Antibody substitutions at the surface of an autophagy-related protein

The starting design is an antibody Fv that lays its third heavy-chain loop, CDR-H3, along a strand of its target, an autophagy-related protein from fabid plants. All structures and binding effects here come from computation, and only experiments could confirm them.

Target: MPERRQAEAARIREKYPDRIPVIVERAEKTDVPEIDKKKYLVPADLTVGQFVYVVRKRIKLSPEKAIFIFVKNILPPTAAMMSAIYEENKDEDGFLYMTYSGENTFGMMI

Starting design: VH: QVQLKESGPGLVQPSQTLSLTCTVSGFSLTKYDVNWVRQATGRGLEWMGGVEFEGDIDYNSALKSRLTITRDTSKSQVFLKMHSLQSEDTATYYCARPDGGGFIPFEGMDAWGQGTTVTVSS VL: DIQMTQSPASLSASLGETVTIECRASEDIIKYLAWYQQKPGKSPQLLIYNTDTLHTGVPSRFSGSGSGTQYSLKINSLQSEDVASYFCQHESDGESTFGGGTKLELK

Predicted starting complex, target first:
């Protein structure tokens, strides 16, 4: 599986050098909808805030509900470029993993 | 070589059901979305719906009540059925594919069939 | 539903001129926009995706730009083979929407 993902990421990066392969998953304990599609080919010049908007639209989240997207359990700045997040946080398999939640704290609450 | 080819009847009667087949080659339906787009003579393009590579179906909300899209991945075929045909359904019908290779794409449809013309006689 | 408004509906220009076609979205589409060329009697062909990325084999005289709700297709040094209709497209929420099209003719 890791070797297949590595090959897939390498192929995609070669074909689309200005794109970032991203996997988006829902956090376990949240009330926001499940995402139906998890693998995204994201423009390198997109900001995190713009990608959060894409995820909101994909899960059809009500305008009044909050969503937070995490990388390695840390909330990245919304103004950060996805390319910067990718270079700093990509997995060994070449994908950037992101988790979304309706809560701004990842994991347990006090 | 990536190819898509539409097939079906050229002439249908009002109120009948249109059945079209898109036969694809050079790629797997489990890796690529396939969309249906139609174009009435002298008019613009209208997206009708499509099947996502994981199997989910999306419809144009204006057509949803009379449109059914299905696929058979083992035969490399995508099907379109549209009920209650009227004269304004006269169009060239295309199937087309965005280039995502198992990803949600940010690009448009990079491969198109040649189209099949359907006339709904009044 | 996002609406795509394309202008002009038709355009005449001379060889060698630069032409610009506009596409306006009813809301911010975050650069999710493609352009297509359709020559008479042919299927549409992808020109540009993601606002400004040329599809393989597309001549560099074509370029795209824009952000937010405003997007443009530019053709530098118009050639006779550029006689076609041009369409913008956006996809979100599993739905796709085309602009109304622009018919380009030579003077």
């Amino acid at each position: 599986m890791p070797e297949r993902r590595q090959a897939e990421a390498a192929r995609i990066r070669e074909k689309y050098p200005d794109r970032i392969p991203v996997i988006v998953e829902r956090a376990e304990k949240t009330d926001v909808p499940e995402i139906d599609k998890k693998k995204y080919l994201v423009p390198a010049d997109l900001t995190v805030g713009q990608f959060v908007y894409v995820v909101r639209k994909r899960i059809k989240l009500s305008p009044e509900k909050a969503i937070f997207i995490f990388v390695k359990n840390i909330l990245p700045p919304t103004a950060a470029m996805m390319s910067a997040i990718y270079e700093e946080n990509k997995d060994e398999d070449g994908f950037l993993y992101m988790t979304y939640s309706g809560e701004n704290t990842f994991g347990m609450m006090i | 070589q990536v190819q898509l080819k539409e097939s079906g009847p050229g002439l249908v009667q009002p109120s009948q059901t249109l059945s079209l087949t898109c036969t694809v080659s050079g790629f797997s339906l489990t890796k690529y979305d396939v969309n249906w787009v139609r174009q009435a003579t002298g008019r613009g393009l209208e997206w009708m719906g499509g099947v996502e590579f994981e199997g989910d179906i999306d419809y144009n909300s204006a057509l949803k009540s009379r449109l059914t899209i299905t696929r058979d991945t083992s035969k490399s075929q995508v099907f379109l059925k549209m009920h209650s045909l009227q004269s304004e359904d006269t169009a060239t019908y295309y199937c087309a594919r965005p280039d995502g290779g198992g990803f949600i794409p940010f690009e448009g449809m990079d491969a198109w069939g040649q189209g099949t013309t359907v006339t709904v006689s009044s | 539903d996002i609406q795509m408004t394309q202008s002009p509906a038709s355009l005449s220009a001379s060889l060698g001129e630069t032409v610009t076609i506009e596409c306006r979205a009813s809301e911010d589409i975050i650069k999710y926009l493609a352009w297509y060329q359709q020559k008479p009697g042919k299927s549409p062909q992808l020109l540009i995706y993601n606002t400004d990325t040329l599809h393989t084999g597309v001549p560099s005289r074509f370029s795209g730009s824009g952000s937010g709700t405003q997007y443009s297709l530019k053709i530098n040094s118009l050639q006779s083979e550029d006689v076609a209709s041009y369409f913008c497209q956006h996809e979100s929420d599993g739905e796709s929407t085309f602009g109304g099209g622009t018919k380009l003719e030579l003077k």

HC and LC mark the antibody's heavy and light chains, each numbered sequentially. HC Phe103 sits in a pocket lined by target Glu8, Ile12, Pro21, Lys39, Tyr40, Leu41 and Phe95. HC Ile104 pairs its backbone with target Lys39 and Leu41, and HC Phe106 rests on target Val42 and Pro43. LC Ile30 and Tyr32 lean on a target helix, while acidic antibody residues form salt bridges with target Lys15, Lys37, Lys57 and Arg58. This design is the first baseline, the running best from which each mutant is made and against which it is judged.

What happens on changing HC glycine 101 to phenylalanine, phenylalanine 106 to histidine and glutamate 107 to glycine? The mutant ranks about the same, and the baseline stays. The pose shifts, HC His106 loses the packing on target Val42 and Pro43, and HC Phe101 only grazes target Tyr16. The contacts do not show what offsets the loss.

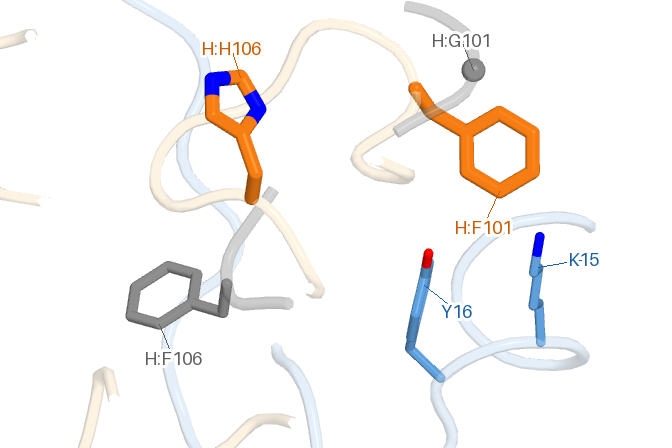
HC phenylalanine 106 to histidine and glycine 101 to phenylalanine near target Lys15 and Tyr16, with the old binder laid onto the new pose, old side chains gray, new ones orange and target residues blue. These views use one predicted model apiece and draw its polar contacts as dashes; a bond that most other predictions lack is treated as absent in the text.

What about HC phenylalanine 53 to tyrosine, HC phenylalanine 103 to isoleucine and LC aspartate 28 to glutamate? Computed binding goes down sharply, and no reliable pose emerges. Only HC Phe103 has extensive contacts to lose, so a branched side chain may be a poor replacement for its ring in the pocket.

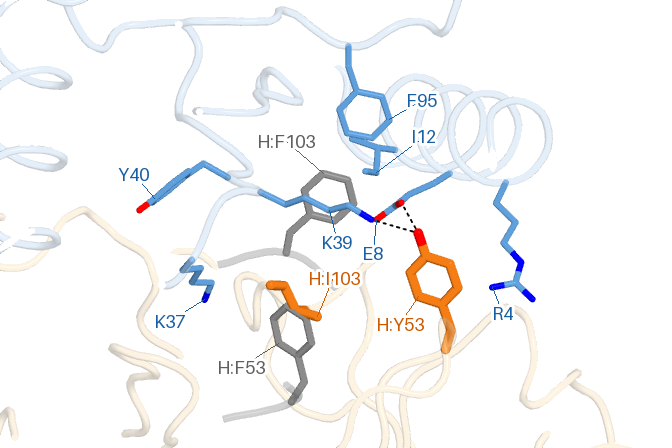
HC phenylalanine 103 to isoleucine and phenylalanine 53 to tyrosine, with target Ile12, Lys37, Tyr40 and Phe95.

How does the design respond to HC phenylalanine 103 to leucine, HC glutamate 107 to leucine and LC tyrosine 32 to lysine? It ranks far worse, with its placement uncertain. Both the pocket ring and the LC ring against target Val54 are removed, and either loss could matter.

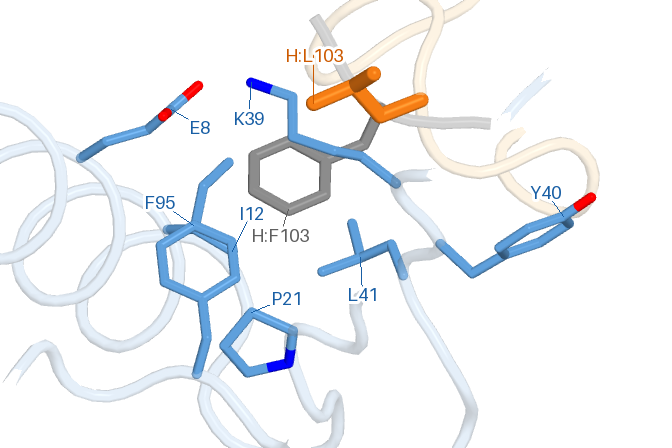
HC phenylalanine 103 to leucine, laid onto the earlier pose among target Ile12, Pro21, Leu41 and Phe95.

What follows from HC glycine 101 to glutamate with HC phenylalanine 103 to tyrosine? This mutant is predicted to bind far worse. It adds an acid where glycine brushes target Arg11, and a hydroxyl to the pocket ring. Both look chemically reasonable, and without a dependable pose the result is unexplained.

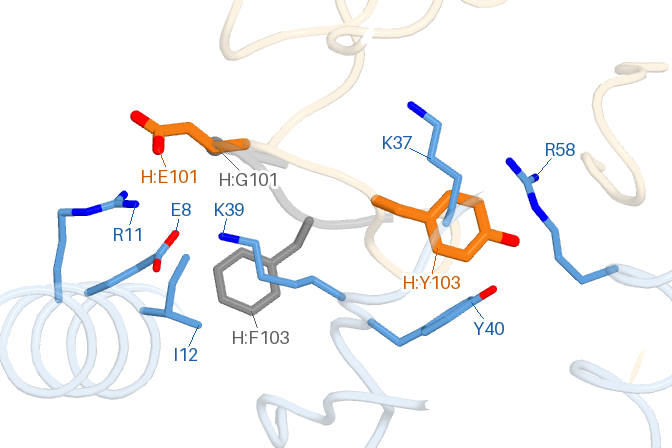
HC phenylalanine 103 to tyrosine and glycine 101 to glutamate, laid onto the earlier pose near target Glu8, Arg11 and Ile12.

And if HC glycine 101 to glutamate comes with LC aspartate 93 to glutamate? The pair underperforms greatly in silico. LC Asp93 forms a salt bridge with target Lys57, and glutamate keeps that charge on a longer arm. The model settles on no clear pose, so the cause stays open.

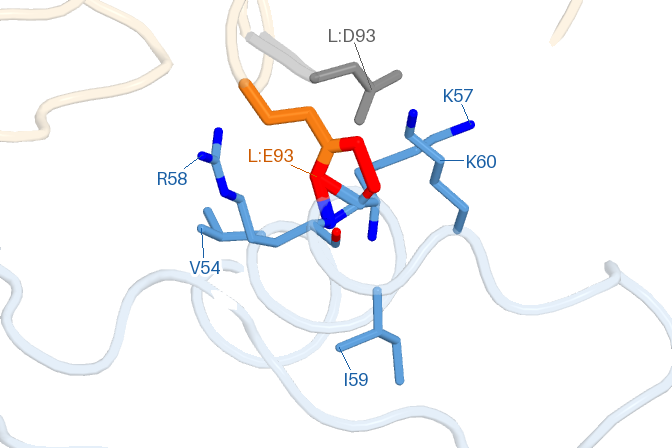
LC aspartate 93 to glutamate, with target Lys57, Arg58 and Lys60.

How do HC phenylalanine 103 to asparagine and HC glutamate 107 to isoleucine fare? They rank far worse and leave the pose unresolved. HC Glu107 has no steady contact in the baseline, so the likelier cost is putting a small polar amide among target Ile12, Leu41 and Phe95.

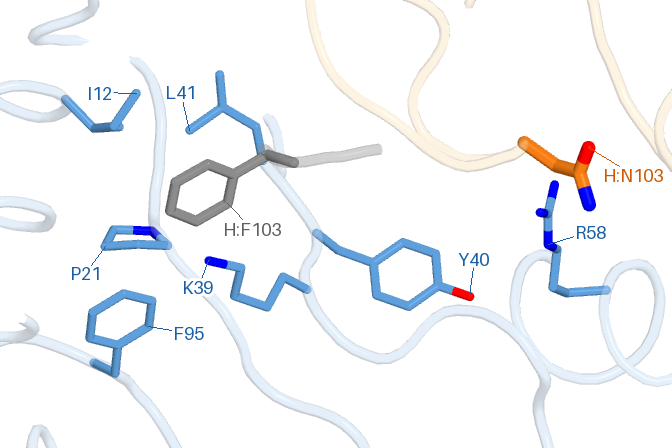
HC phenylalanine 103 to asparagine, laid onto the earlier pose among target Ile12, Leu41 and Phe95.

What comes of HC phenylalanine 103 to leucine with HC phenylalanine 106 to methionine? Computed binding falls steeply, with no trustworthy pose. Both side chains remain hydrophobic, which suggests that greasiness alone is not enough for the pocket, the patch at target Val42 and Pro43, or both.

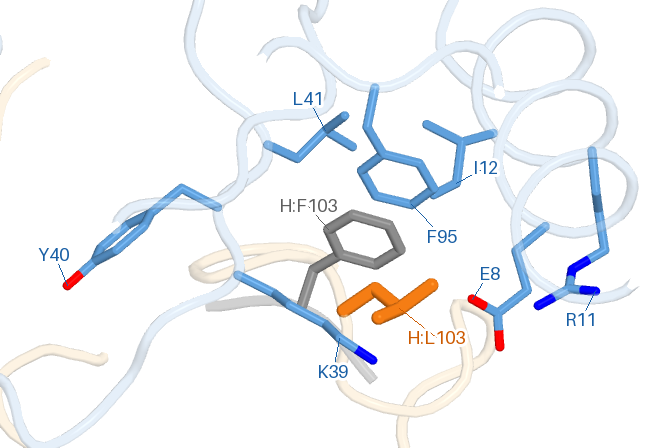
HC phenylalanine 103 to leucine, with target Ile12, Tyr40, Leu41 and Phe95.

What is the effect of HC glycine 101 to proline and HC isoleucine 104 to asparagine? The mutant ranks worse, and its docking is uncertain. HC Ile104 lies against target Lys37 and Tyr40, which a polar amide may cover less well. Proline could also restrict the loop's shape.

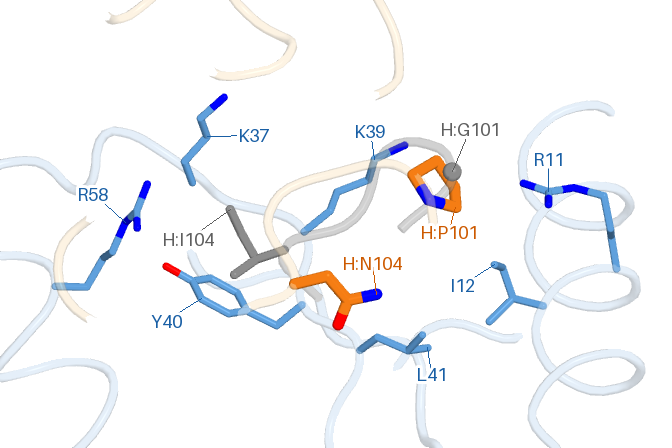
HC isoleucine 104 to asparagine and glycine 101 to proline, laid onto the earlier pose near target Arg11, Lys37 and Tyr40.

Where do HC aspartate 99 to tyrosine and HC isoleucine 104 to aspartate lead? Predicted binding is far worse, and no firm pose remains. The first substitution removes the acid that pairs with target Lys15 and hydrogen-bonds to Tyr16. The second puts a charge where a hydrocarbon meets target Tyr40. Either could be costly.

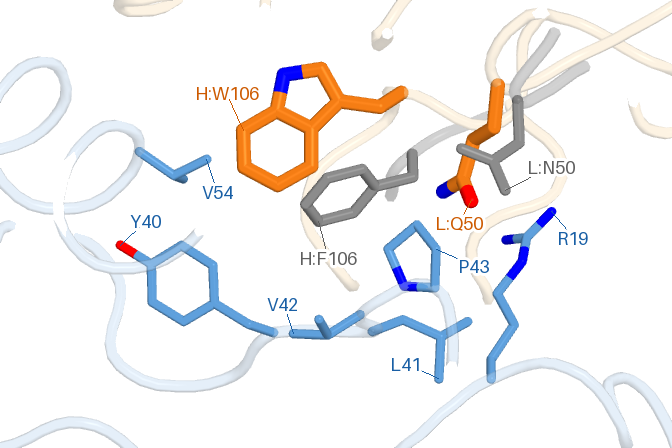
HC phenylalanine 106 to tryptophan and LC asparagine 50 to glutamine, with target Arg19, Val42 and Pro43.

A separate mutant, which precedes that aspartate pair in the series, raises its own question: what do HC phenylalanine 106 to tryptophan, LC glutamate 27 to lysine and LC asparagine 50 to glutamine do? They rank far worse, without a reliable pose. The charge facing target Lys57 is reversed, and both residues against target Pro43 grow, so repulsion and crowding are each plausible.

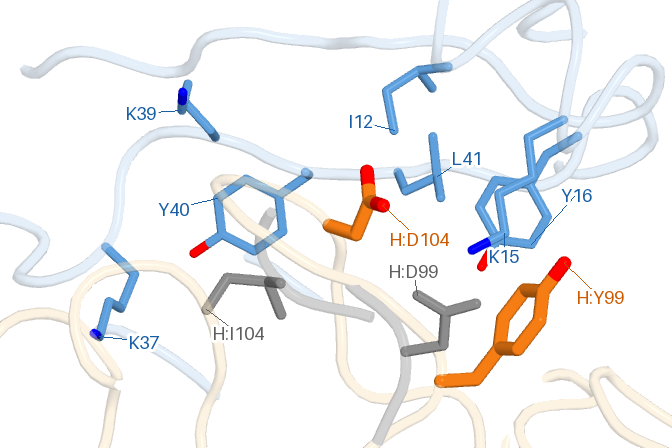
HC isoleucine 104 to aspartate and aspartate 99 to tyrosine, laid onto the earlier pose near target Lys15, Tyr16 and Tyr40.

What results from HC glutamate 54 to aspartate, glycine 101 to glutamate and proline 105 to leucine? The modelled interface improves, and all three enter the baseline. HC Asp54 keeps the salt bridge to target Lys37, while HC Glu101 bridges target Arg11 and Lys15, which glycine cannot do. HC Leu105 nestles against target Tyr16, Arg19 and Leu41, where proline has no steady contact, and HC Phe103 loses touch with target Pro21. Added charge pairing and hydrophobic cover probably help, but the same glutamate appears in earlier mutants that rank far worse, so it cannot take the credit alone.

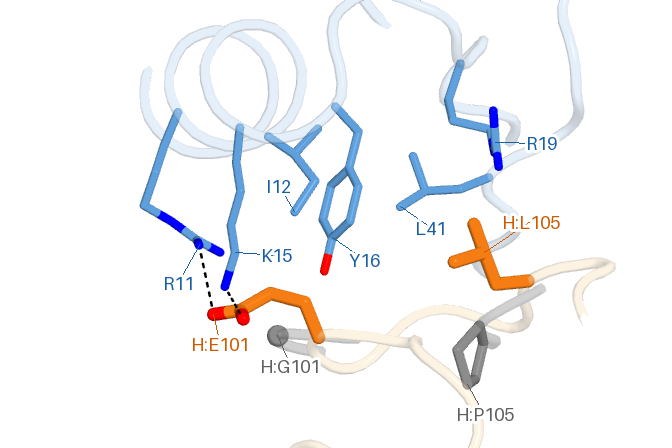
HC glycine 101 to glutamate and proline 105 to leucine, with target Arg11, Lys15, Tyr16, Arg19 and Leu41.

How does this baseline take HC aspartate 56 to lysine, HC phenylalanine 103 to tyrosine and LC aspartate 93 to glutamate? Computed binding goes up, and the set is carried forward. HC Lys56 turns a like-charge encounter with target Asp36 into a salt bridge, though it gives up the bridge to target Lys37 and lies near target Arg58. HC Tyr103 still fills the pocket and adds a hydrogen bond to target Glu8. LC Glu93 loses the bridge that aspartate makes to target Lys60 in this baseline. The tyrosine and LC glutamate both occur in earlier poorly ranked mutants, so their value may depend on their neighbours.

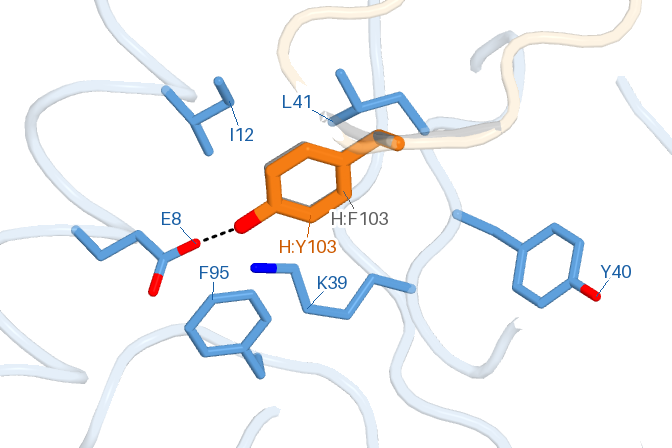
HC phenylalanine 103 to tyrosine, with target Glu8, Ile12, Leu41 and Phe95.

What about HC proline 98 to leucine, HC isoleucine 104 to glutamine and LC glycine 94 to proline? The mutant underperforms in silico and is set aside. HC Gln104 keeps the strand pairing and the packing on target Lys37 and Tyr40. However, HC Phe106 leaves target Val54, and LC Ile30 and Tyr32 lose hydrogen bonds to target Gln50. New LC bonds to target Tyr53 apparently do not compensate.

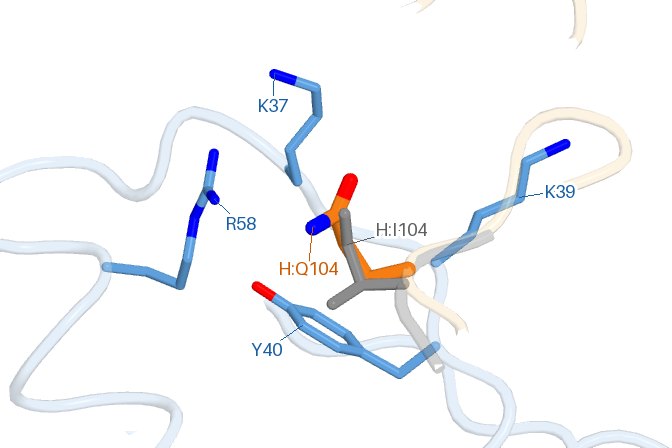
HC isoleucine 104 to glutamine, with target Lys37, Lys39, Tyr40 and Arg58.

How do HC phenylalanine 106 to methionine, LC isoleucine 30 to leucine and LC lysine 31 to threonine compare? They rank far worse, with no dependable placement. By now HC Phe106 touches target Tyr40, Val42, Leu46, Phe51 and Val54, a hydrophobic hollow that flexible methionine may fill less well. Reshaping LC Ile30 against target Gln50 and Tyr53 could also contribute.

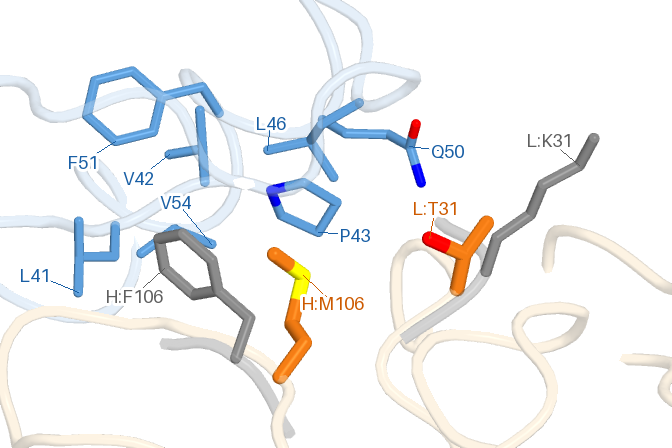
HC phenylalanine 106 to methionine and LC lysine 31 to threonine, laid onto the earlier pose near target Val42, Leu46, Gln50 and Phe51.

What happens with HC glutamate 52 to alanine, HC tyrosine 103 to tryptophan and LC asparagine 50 to glycine? The modelled interface deteriorates greatly. HC Trp103 still occupies the pocket and bonds to target Glu8, but HC Ala52 forfeits the salt bridges to target Lys37 and Arg58. That loss is a plausible cause, although the bulkier ring and the LC glycine are not cleared.

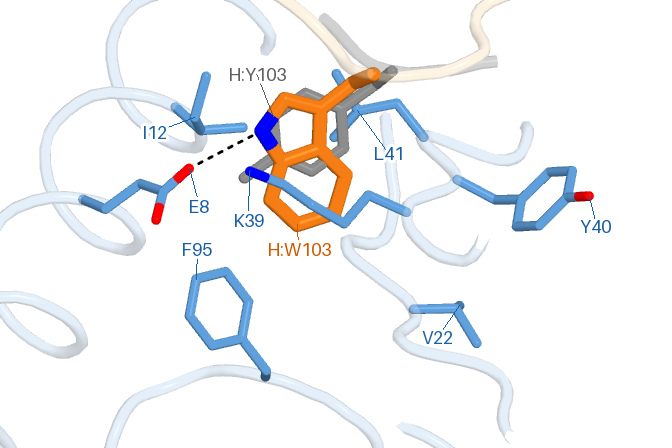
HC tyrosine 103 to tryptophan, with target Glu8, Ile12, Leu41 and Phe95.

What do LC isoleucine 30 to valine and LC tyrosine 32 to phenylalanine bring? The mutant is predicted to bind better and becomes the baseline. LC Val30 keeps the contacts with target Gln50 and Tyr53. LC Phe32 still covers target Leu46, Gln50, Tyr53 and Val54, but lacks the hydroxyl that bonds to the Gln50 backbone. This surface may suit trimmer, nonpolar side chains, though no new contact at either position explains the gain.

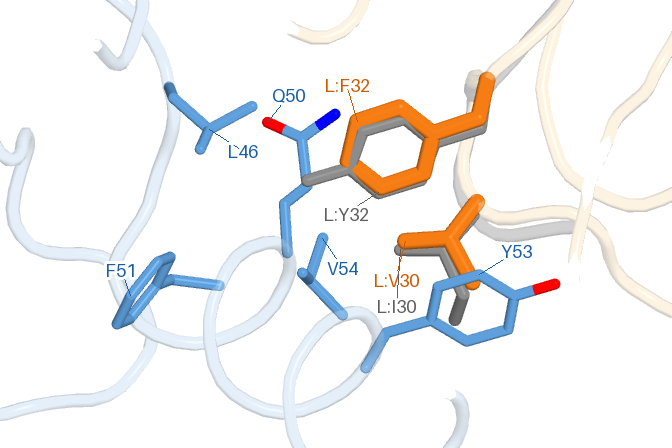
LC tyrosine 32 to phenylalanine and isoleucine 30 to valine, with target Leu46, Gln50, Tyr53 and Val54.

What follows from HC tyrosine 103 to phenylalanine with HC isoleucine 104 to proline? Computed binding goes down. The bond to target Glu8 disappears, and proline, lacking a backbone NH, cannot reproduce isoleucine's pairing with target Lys39 and Leu41. The pose shifts, and HC Phe103 leaves target Ile12 and Phe95 and pairs with Leu41, suggesting that the loop slips out of register.

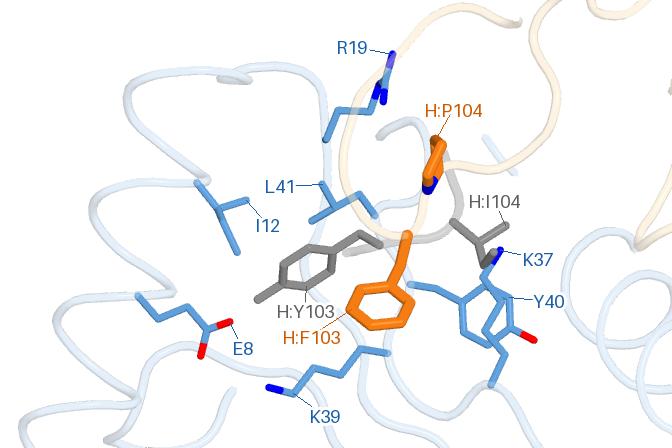
HC tyrosine 103 to phenylalanine and isoleucine 104 to proline, with target Glu8, Lys37, Lys39 and Leu41.

How do HC isoleucine 104 to glutamine, LC aspartate 52 to histidine and LC serine 92 to phenylalanine fare? The mutant ranks worse. Strand pairing survives, LC His52 gains a hydrogen bond to target Asp45, and LC Phe92 stays against target Lys57, but HC Phe106 loses target Val42 and Pro43. Both mutants carrying HC Gln104 lose some HC Phe106 packing, hinting at an indirect cost that neither isolates.

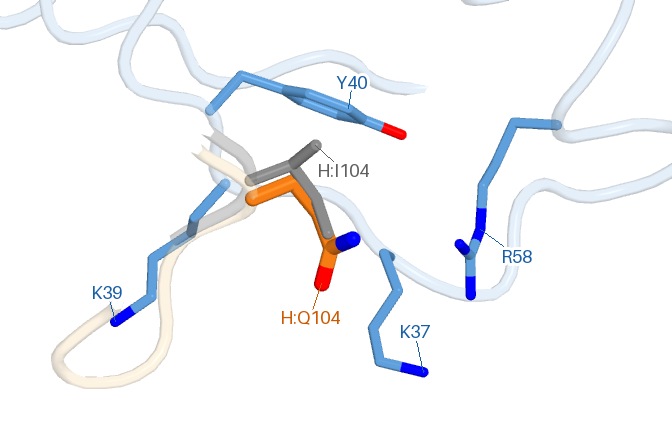
HC isoleucine 104 to glutamine, with target Lys37, Lys39, Tyr40 and Arg58.

The best design overall carries HC Asp54, Lys56, Glu101, Tyr103 and Leu105 with LC Val30, Phe32 and Glu93. It is predicted to bind far better than the start, with a confidently modelled interface.

Final design: VH: QVQLKESGPGLVQPSQTLSLTCTVSGFSLTKYDVNWVRQATGRGLEWMGGVEFDGKIDYNSALKSRLTITRDTSKSQVFLKMHSLQSEDTATYYCARPDGEGYILFEGMDAWGQGTTVTVSS VL: DIQMTQSPASLSASLGETVTIECRASEDIVKFLAWYQQKPGKSPQLLIYNTDTLHTGVPSRFSGSGSGTQYSLKINSLQSEDVASYFCQHESEGESTFGGGTKLELK

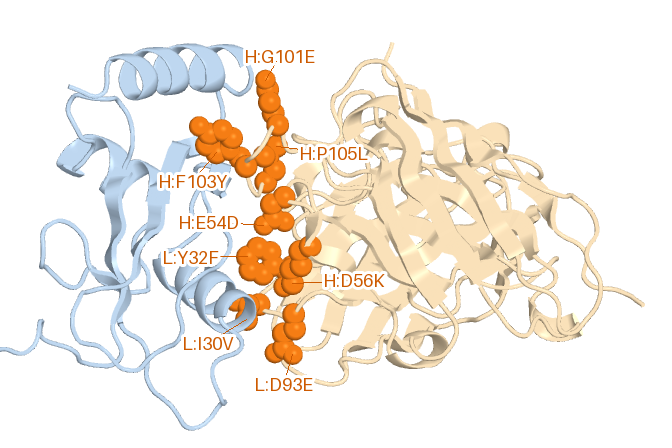
The whole final complex, with the target pale blue, the binder pale orange and side chains that differ from the start as orange spheres.

The predictions favor a CDR-H3 that pairs with the target backbone at Lys39 and Leu41 and covers the hydrophobic surfaces around it. That means an aromatic ring at HC 103, where tyrosine also reaches target Glu8, isoleucine at HC 104, leucine at HC 105 against target Tyr16 and Leu41, and phenylalanine at HC 106 toward target Val42, Phe51 and Val54. Valine at LC 30 and phenylalanine at LC 32 suit the target helix around Gln50 and Tyr53.

Around this core, the predictions favor matched charges: acids at HC 52 and 54 for target Lys37, at HC 101 for target Arg11 and Lys15, at HC 107 for target Arg19, and at LC 27 and 93 for target Lys57, with lysine at HC 56 facing target Asp36. They disfavor nonaromatic residues at HC 103, polar residues or proline at HC 104, methionine or tryptophan at HC 106, and loss of the acids at HC 52 or LC 27. Because every mutant combines substitutions, these preferences are inferences and may change with the surrounding sequence.